Mutating a minibinder against a MarR family regulator

This site poses a problem of mixed chemistry: a largely helical surface interleaves acidic and basic side chains with exposed aromatic and aliphatic ones, so a binder has to cover nonpolar patches without stranding the charges beside them. The target is a MarR family transcriptional regulator from Actinomycetes, and the binder is an 85-residue minibinder. Every complex described here is modeled, and every binding outcome is a prediction drawn from those models.

Target sequence: MIRMTTTTSTATATPQHSADPRAADADLASQPVAYWTGVASNAVKNLLRDSMARYDVTQPQWWVLNRVAGAPATRDEVVAGLAEVADNPYDISRVVDQLLHRGWLVASDAGHLSLTEAGHAGRAEIKTLVTSLRAQVHEGVTDEEYVAALKVLRRMTANARQTSQPWH

Starting binder: SSDSDDVAALAILLEAYGAIMAGAETGQFSEEALEELAERFMRAVEKHGFEEEFSGDDFDASEFAIFFADYDEEDVDAILDKLES

Backbone model:
């Protein structure tokens, strides 16, 4: 027996929320914050990743370019510095190799990395892109809304850390 | 109004703080650059009256690295310039 899963997608099937603002706010207030922080984080990360991919650049490549541009670095220093942001530290060493092969990095005889002229140009192009995307994510969000959201998240973080500590 | 100006300054300070802490964690800033950026940041905190918001012991640079790793020193300079004007 073959099971046919019919995906009937109608644009009008998206949830029609109540026009009453209090009912919509009550629905939102019942939802877990951890869900929405995860959704927002992933949406921003996906936007950056997909946008950089149009220039054949990955986010870890962008991080390495910034690290090398900012201060003198060997491969080991780049890997160590990006350990907290990388899913896998061995991926950072491979990213350094990719940038060396691409001609955006060069290594001295002593192993110090620097950006080539092509690396500087590529970095500048991605910088313009990232700056524009950052502004786009904030579109329609007032400073008051932004600060209020951050204050709430900082308070919830503090409360969670307080609760996880042993009492004396 | 002044309340709106205070909120705008705090938003910019939070962005600067996150970017500075991330760059310190990744090693993007030289020791001299980091010292200068930290000094500029603290002056801006004092200028705008937000010492309490940034006085806690809870700040761990590793917590900001994932969220601000796309910022560079030019971004931090520009953010701090807005606070110093």
């Amino acid at each position: 027996m073959i099971r046919m899963t019919t995906t009937t997608s109608t644009a009008t099937a998206t949830p029609q929320h109540s026009a009453d603002p209090r009912a919509a706010d009550a629905d939102l207030a019942s939802q877990p914050v951890a869900y929405w922080t995860g959704v927002a984080s992933n949406a921003v990360k996906n936007l950056l990743r997909d946008s950089m991919a149009r220039y054949d650049v990955t986010q870890p490549q962008w991080w390495v370019l910034n690290r090398v541009a900012g201060a003198p670095a060997t491969r080991d220093e780049v890997v160590a510095g990006l350990a907290e942001v990388a899913d896998n530290p061995y991926d950072i060493s491979r990213v350094v190799d990719q940038l060396l092969h691409r001609g955006w990095l060069v290594a001295s005889d002593a192993g110090h990395l620097s950006l080539t002229e092509a690396g500087h140009a590529g970095r500048a192009e991605i910088k313009t892109l990232v700056t524009s995307l950052r502004a786009q994510v904030h579109e329609g969000v007032t400073d008051e809304e932004y600060v209020a959201a951050l204050k709430v998240l900082r308070r919830m973080t503090a409360n969670a850390r307080q609760t996880s500590q042993p009492w004396h | 109004s002044s309340d709106s100006d205070d909120v705008a300054a705090l938003a910019i300070l939070l962005e600067a703080y996150g970017a500075i802490m991330a760059g310190a964690e990744t090693g993007q800033f030289s020791e001299e650059a980091l010292e200068e950026l930290a000094e500029r940041f603290m002056r801006a905190v004092e200028k705008h009256g937000f010492e309490e918001e940034f006085s806690g012991d809870d700040f761990d640079a590793s917590e900001f690295a994932i969220f601000f790793a796309d910022y560079d020193e030019e971004d931090v300079d520009a953010i701090l310039d807005k606070l110093e004007s």

The binder's first helix lies along target residues D143 to L150, the following loop meets N66 and R67, and an acidic stretch around binder D70 faces target R123, K127 and R134. Mutations always refer to the binder, and each round modifies the baseline, the best design so far.

We begin with E15M/E53I/F59L/Y71F. Binder E15 grazes target R134, F59 grazes R154, E53 makes a backbone hydrogen bond with R154, and Y71 both packs against and hydrogen-bonds to R134. With these installed, the binder is predicted to be inferior. The pose shifts, M15 reaches D143 and V147, and both hydrogen bonds disappear. Binder L10 and L14 also leave their nonpolar partners, so the new packing probably comes at the expense of the old.

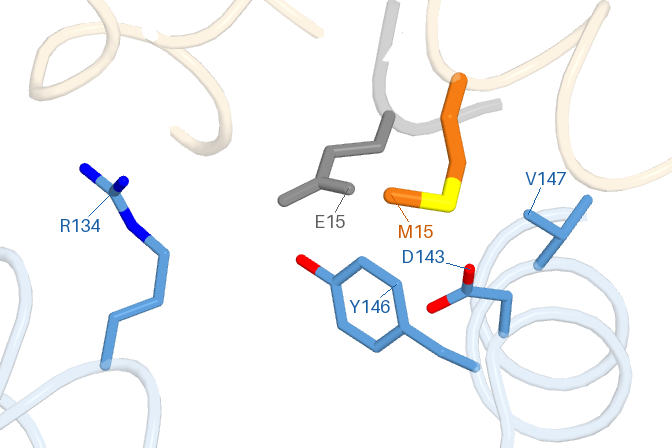
E15M near target R134, D143, Y146 and V147, with the old side chain gray, the new one orange and target residues blue. Each close-up shows one of several predicted models, with close polar atoms joined by dashes; the description keeps to bonds found in a majority of the models.

Next, Y71D alone changes the tyrosine resting on target R134. Predicted engagement fades. D71 forms a salt bridge with R134, but the packing goes, as does binder D75's bridge to the same arginine. The new acid seems merely to replace an existing partner while sacrificing the ring.

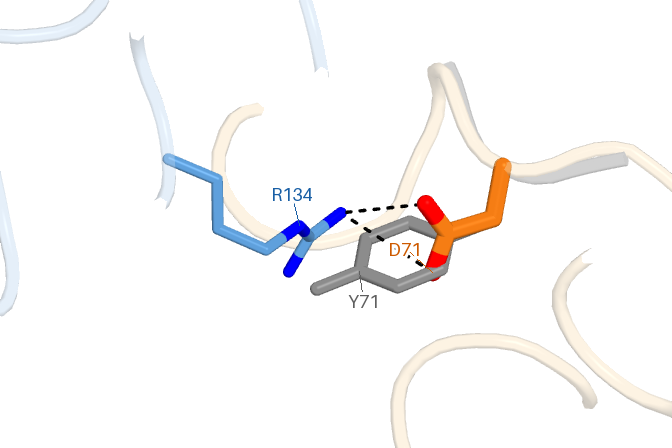
Y71D beside target R134.

In V7E/L10Q/Q28E/F67Y, binder V7 starts against target D143, E144 and V147, L10 against V147, and Q28 against N66, while F67 brushes S41. I'd call the set a predicted loser for binding. E28 adds contacts with R67 and A71, Q10 hydrogen-bonds to K151, and Y67 finds no lasting partner. Positions 7 and 10 both release V147, and E7 puts an acid against E144, either of which could outweigh the gains.

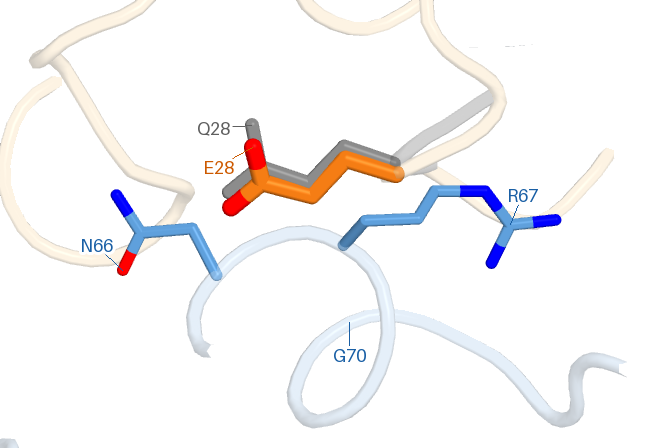
Q28E with target N66, R67 and G70.

L10M/G27R/F29S/Y71K alters the binder's L10 contact with V147, G27's backbone hydrogen bond with R67, F29's slight touch on A71, and Y71's hold on R134. What it produces is much weaker predicted binding. No reliable pose emerges, so I can only suspect the positive charges introduced beside two target arginines.

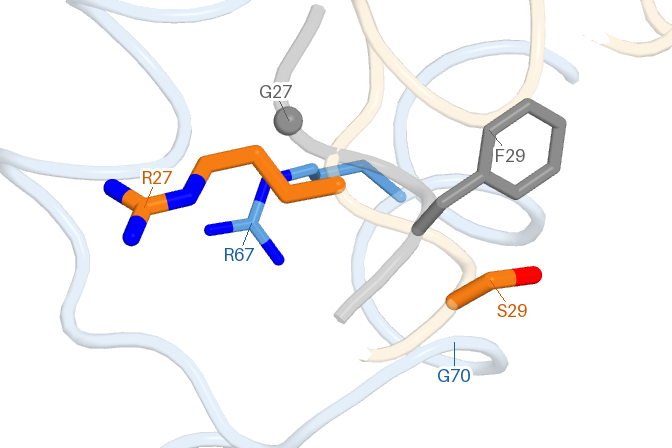
G27R and F29S near target R67 and G70.

I66E/A69L/Y71I/E73V follows. Binder I66 rests on target V85, A69 on W63 and Y71 on R134, while E73 has no regular partner. The computed verdict is a severely impaired binder. The model cannot place it with confidence, leaving no contacts to say which mutation is responsible.

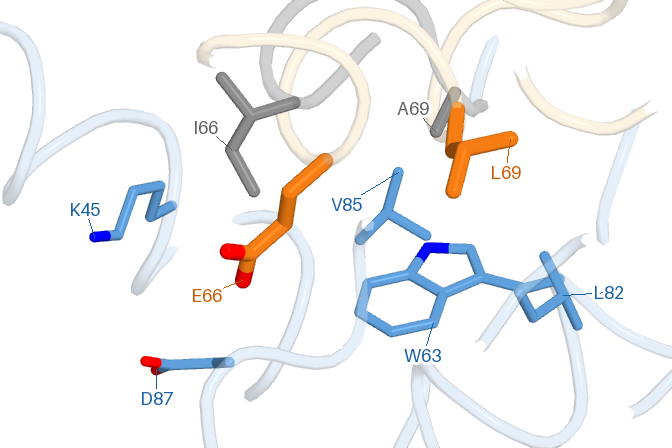
A69L and I66E with target K45, W63, L82, V85 and D87.

A11M/E53Q/D72L/D75Y changes binder A11, just reaching Y146 and V147; E53, bonded to R154; D72, paired with R123 and K127; and D75, paired with K127 and R134. Against the baseline, it ranks far lower in predicted binding. The pose is again uncertain, though removing acids that face a basic cluster is a plausible cause.

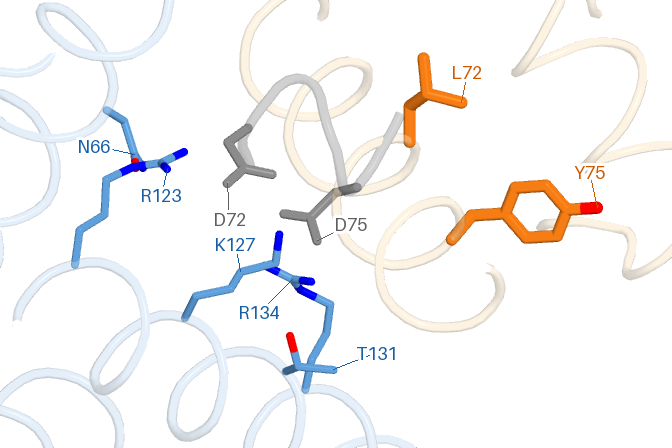
D72L and D75Y laid onto the earlier design's pose, with target N66, R123, K127, T131 and R134.

E15W replaces only the glutamate that skims target R134. The resulting binder is expected to prove inferior. W15 packs against H138 and Y146 and hydrogen-bonds to Y146, which looks attractive, and the contacts do not explain the loss.

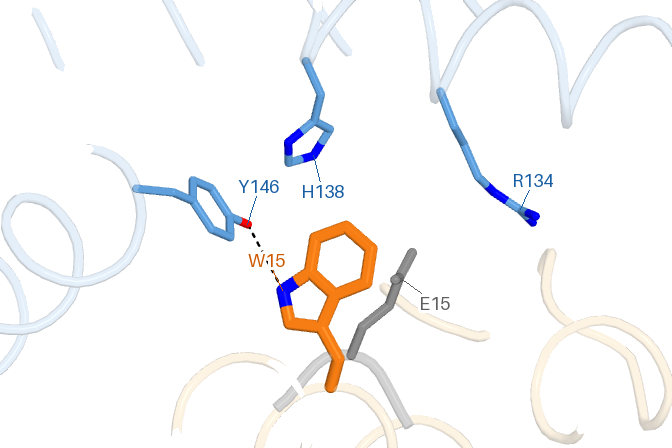
E15W with target R134, H138 and Y146.

V7A changes the first-helix valine lying against target D143, E144 and V147. Modeled engagement intensifies, and V7A joins the baseline. A7 retains only the E144 contact. My inference is that a small side chain lets the helix settle without crowding the target's carboxylates.

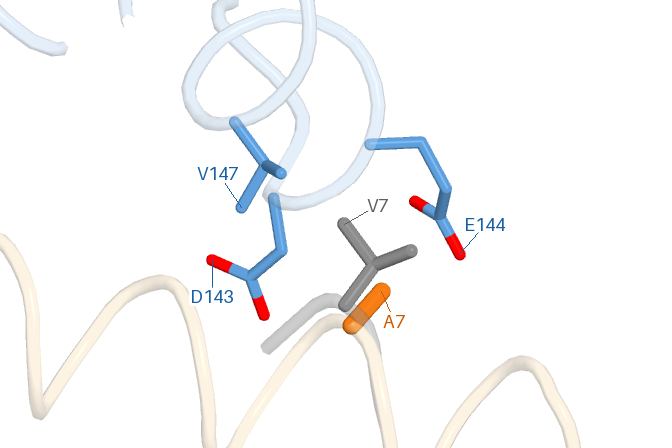
V7A with target D143, E144 and V147.

The next round is S4A/A11K/Q28M/I66P. In the updated baseline, binder S4 grazes E144, A11 packs against D143 and Y146, Q28 touches W63 and hydrogen-bonds to N66, and I66 meets K45. I'd call this a predicted winner, and all four mutations carry forward. K11 keeps Y146 while adding a salt bridge to D143 and a hydrogen bond to H138. M28 lies against N66 and G70, P66 covers W63 and V85, and A4 changes little. Lysine suits the site, with a methylene stem for the ring and an amine for the acid, but its contribution is not isolated.

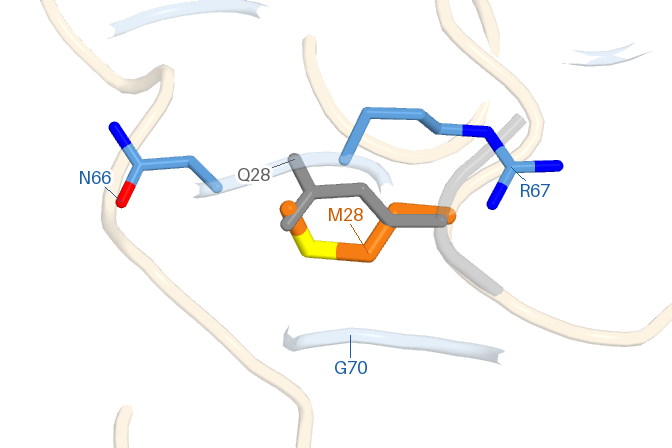
Q28M with target N66, R67 and G70, the old binder laid onto the new pose.

E25R/T26S/P66K/Y71F acts on binder E25, close to the like-charged target E84; T26, which touches L82 and makes a backbone hydrogen bond with R67; P66, on W63 and V85; and Y71, on R134. The predicted result is much weaker binding. R25 forms no salt bridge with E84, S26 keeps its bond but loses L82, and K66 gives up W63, while F71 stays on R134. Lost nonpolar packing may be the cost.

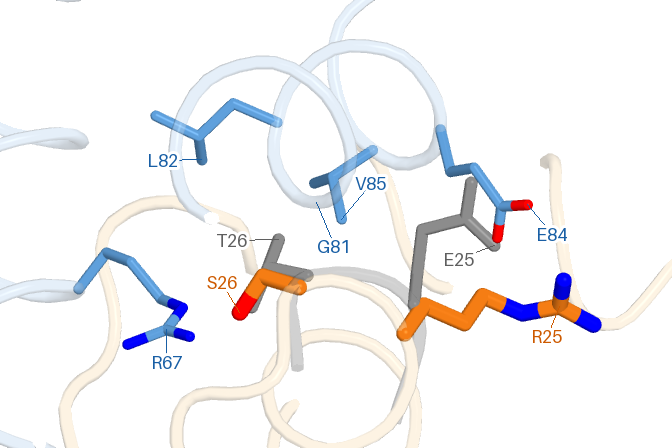
T26S and E25R with target R67, G81, L82, E84 and V85.

In A7L/E53D/S62Y/Y71M, binder A7 starts against D143 and E144, E53 bonds to K151 and R154, S62 touches E84, and Y71 lies on R134. The computed verdict is a badly impaired binder. L7 reaches V147 and M71 keeps R134, but D53 loses the K151 salt bridge and Y62 has no stable contact. The pose moves and T26 releases R67, perhaps because bulkier residues displace the binder.

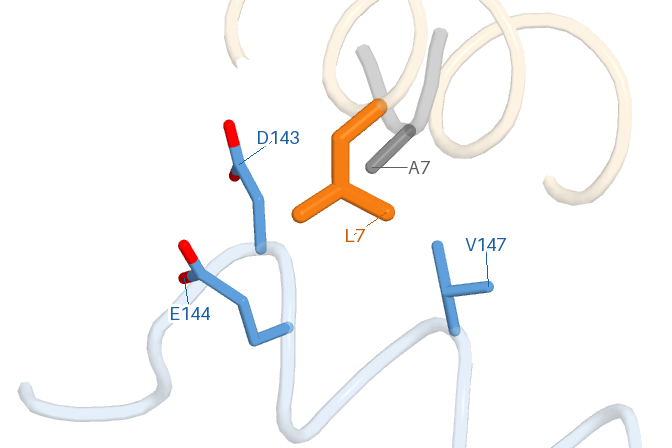
A7L with target D143, E144 and V147.

D58R reverses the charge of a binder loop residue only marginally in contact with target R161. It ranks far below the baseline in predicted binding. R58 finds no partner, the pose shifts, and the distant K11–H138 and T26–R67 hydrogen bonds break. Repulsion from target R154 and R161 is a reasonable explanation.

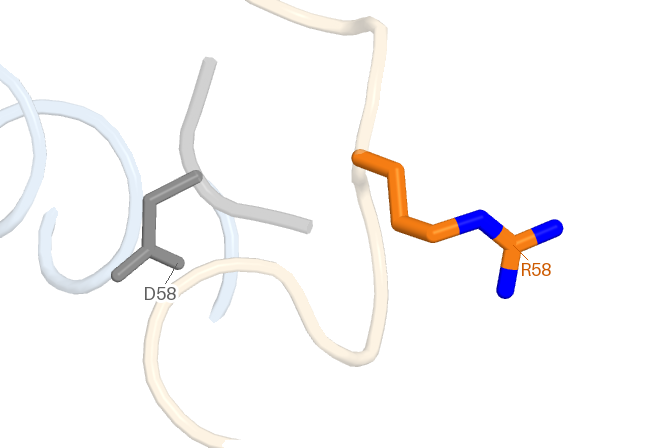
D58R with the old binder laid onto the new pose and no target residue near enough to draw.

L14F/E25V/A69L/D77K changes binder L14, at the edge of L150; E25, beside E84; A69, lightly touching W63 and N66; and D77, which has no consistent contact. With these installed, the binder is predicted to be superior, and it becomes the baseline. F14 packs against L150, L69 against W63 and V25 against E84, while K77 remains free. Fuller nonpolar contact and relief of repulsion probably share the credit. A69L also appeared in an unsuccessful set, so a group's outcome need not reflect each member.

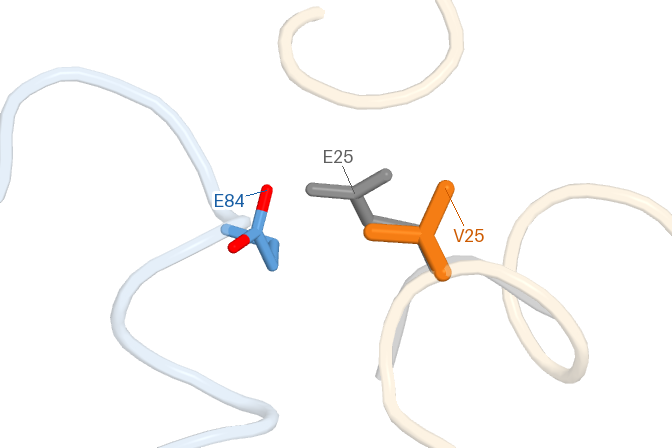
E25V beside target E84.

A7R/F14Y/G27Y/D70W alters binder A7 on D143 and E144, F14 on L150, G27 at R67, and D70, now making backbone hydrogen bonds with R123 and K127 and a salt bridge with R134. Predicted engagement fades sharply. In a shifted pose, W70 enters a nonpolar patch including V44, L48 and V130, and Y27 keeps its bond, but R7 loses contact and Y14 leaves L150. The new burial apparently cannot repay the disrupted interactions.

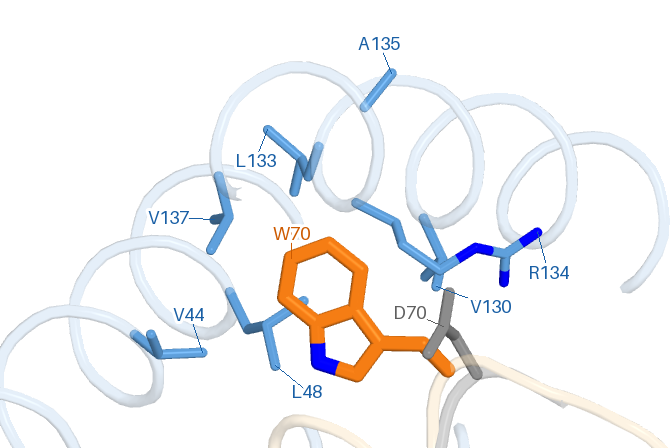
D70W with target V44, L48, V130, L133, R134, A135 and V137, the old binder laid onto the new pose.

With D3W/A4I/L10I/V25A, binder D3 starts just within reach of E144, A4 makes a backbone hydrogen bond with it, L10 rests on V147, and V25 on E84. I'd call this a loser for predicted binding. W3 and I4 hold nothing, A25 only skims E84, and although I10 keeps V147, F14 slips off L150. The first helix may be less well seated.

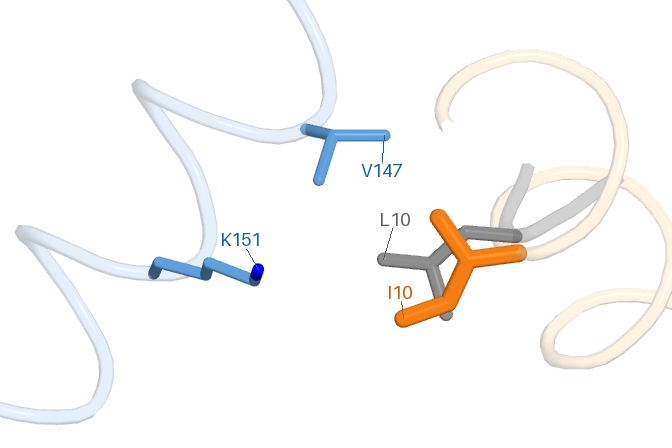
L10I with target V147 and K151.

K11N/F59E/L69V/D70L changes binder K11 at D143 and Y146, F59 on R154, L69 on W63, and D70 among the basic residues. It produces far weaker modeled binding. N11 trades the salt bridge for a hydrogen bond, E59 loses R154, V69 moves to V130, and L70 abandons the basic cluster. Losing charge pairs together with packing probably explains the drop.

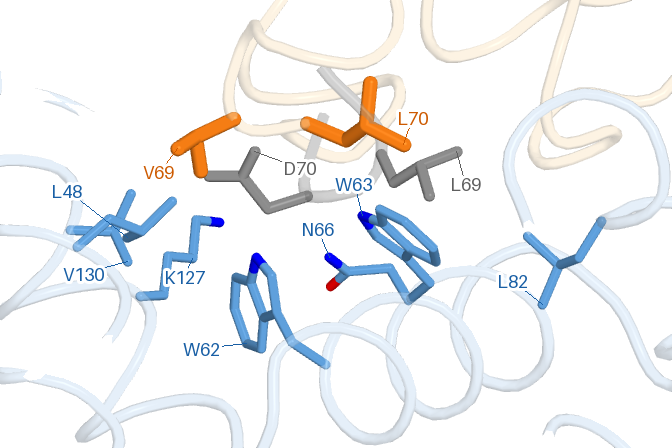
D70L and L69V with target L48, W62, W63, N66, L82, K127 and V130.

The best design therefore carries S4A/V7A/A11K/L14F/E25V/Q28M/I66P/A69L/D77K. It has a confidently modeled interface and is predicted to bind far better than the start.

Final binder: SSDADDAAALKILFEAYGAIMAGAVTGMFSEEALEELAERFMRAVEKHGFEEEFSGDDFDASEFAPFFLDYDEEDVKAILDKLES

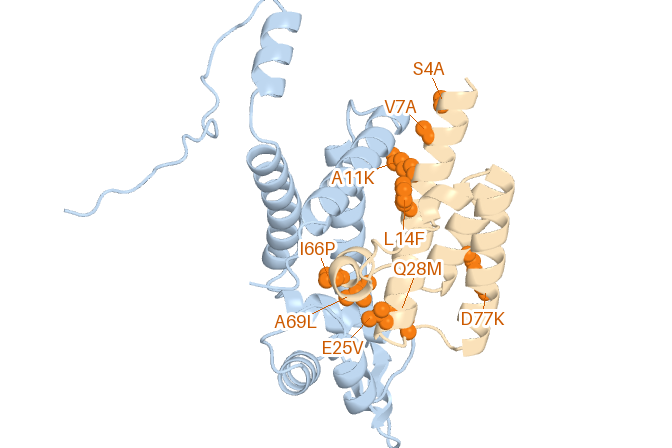
The whole final complex, with the target pale blue, the binder pale orange and side chains that differ from the start as orange spheres.

For this target, the predictions favor a first helix with a small residue at binder position 7, lysine at 11 beside target D143, and nonpolar residues at 10 and 14 over V147 and L150. They favor an uncharged residue at 25 opposite E84, T26 and G27 holding R67 through backbone hydrogen bonds, and nonpolar residues at 66 and 69 against W63. The target's basic patches are best met by acids at binder 53, 58, 70 and 75, with tyrosine at 71 on R134. The single mutations give the firmest guidance: keep position 7 small, and avoid arginine at 58, aspartate at 71 and tryptophan at 15. The remaining preferences come from grouped mutations and modeled contacts, and are more tentative.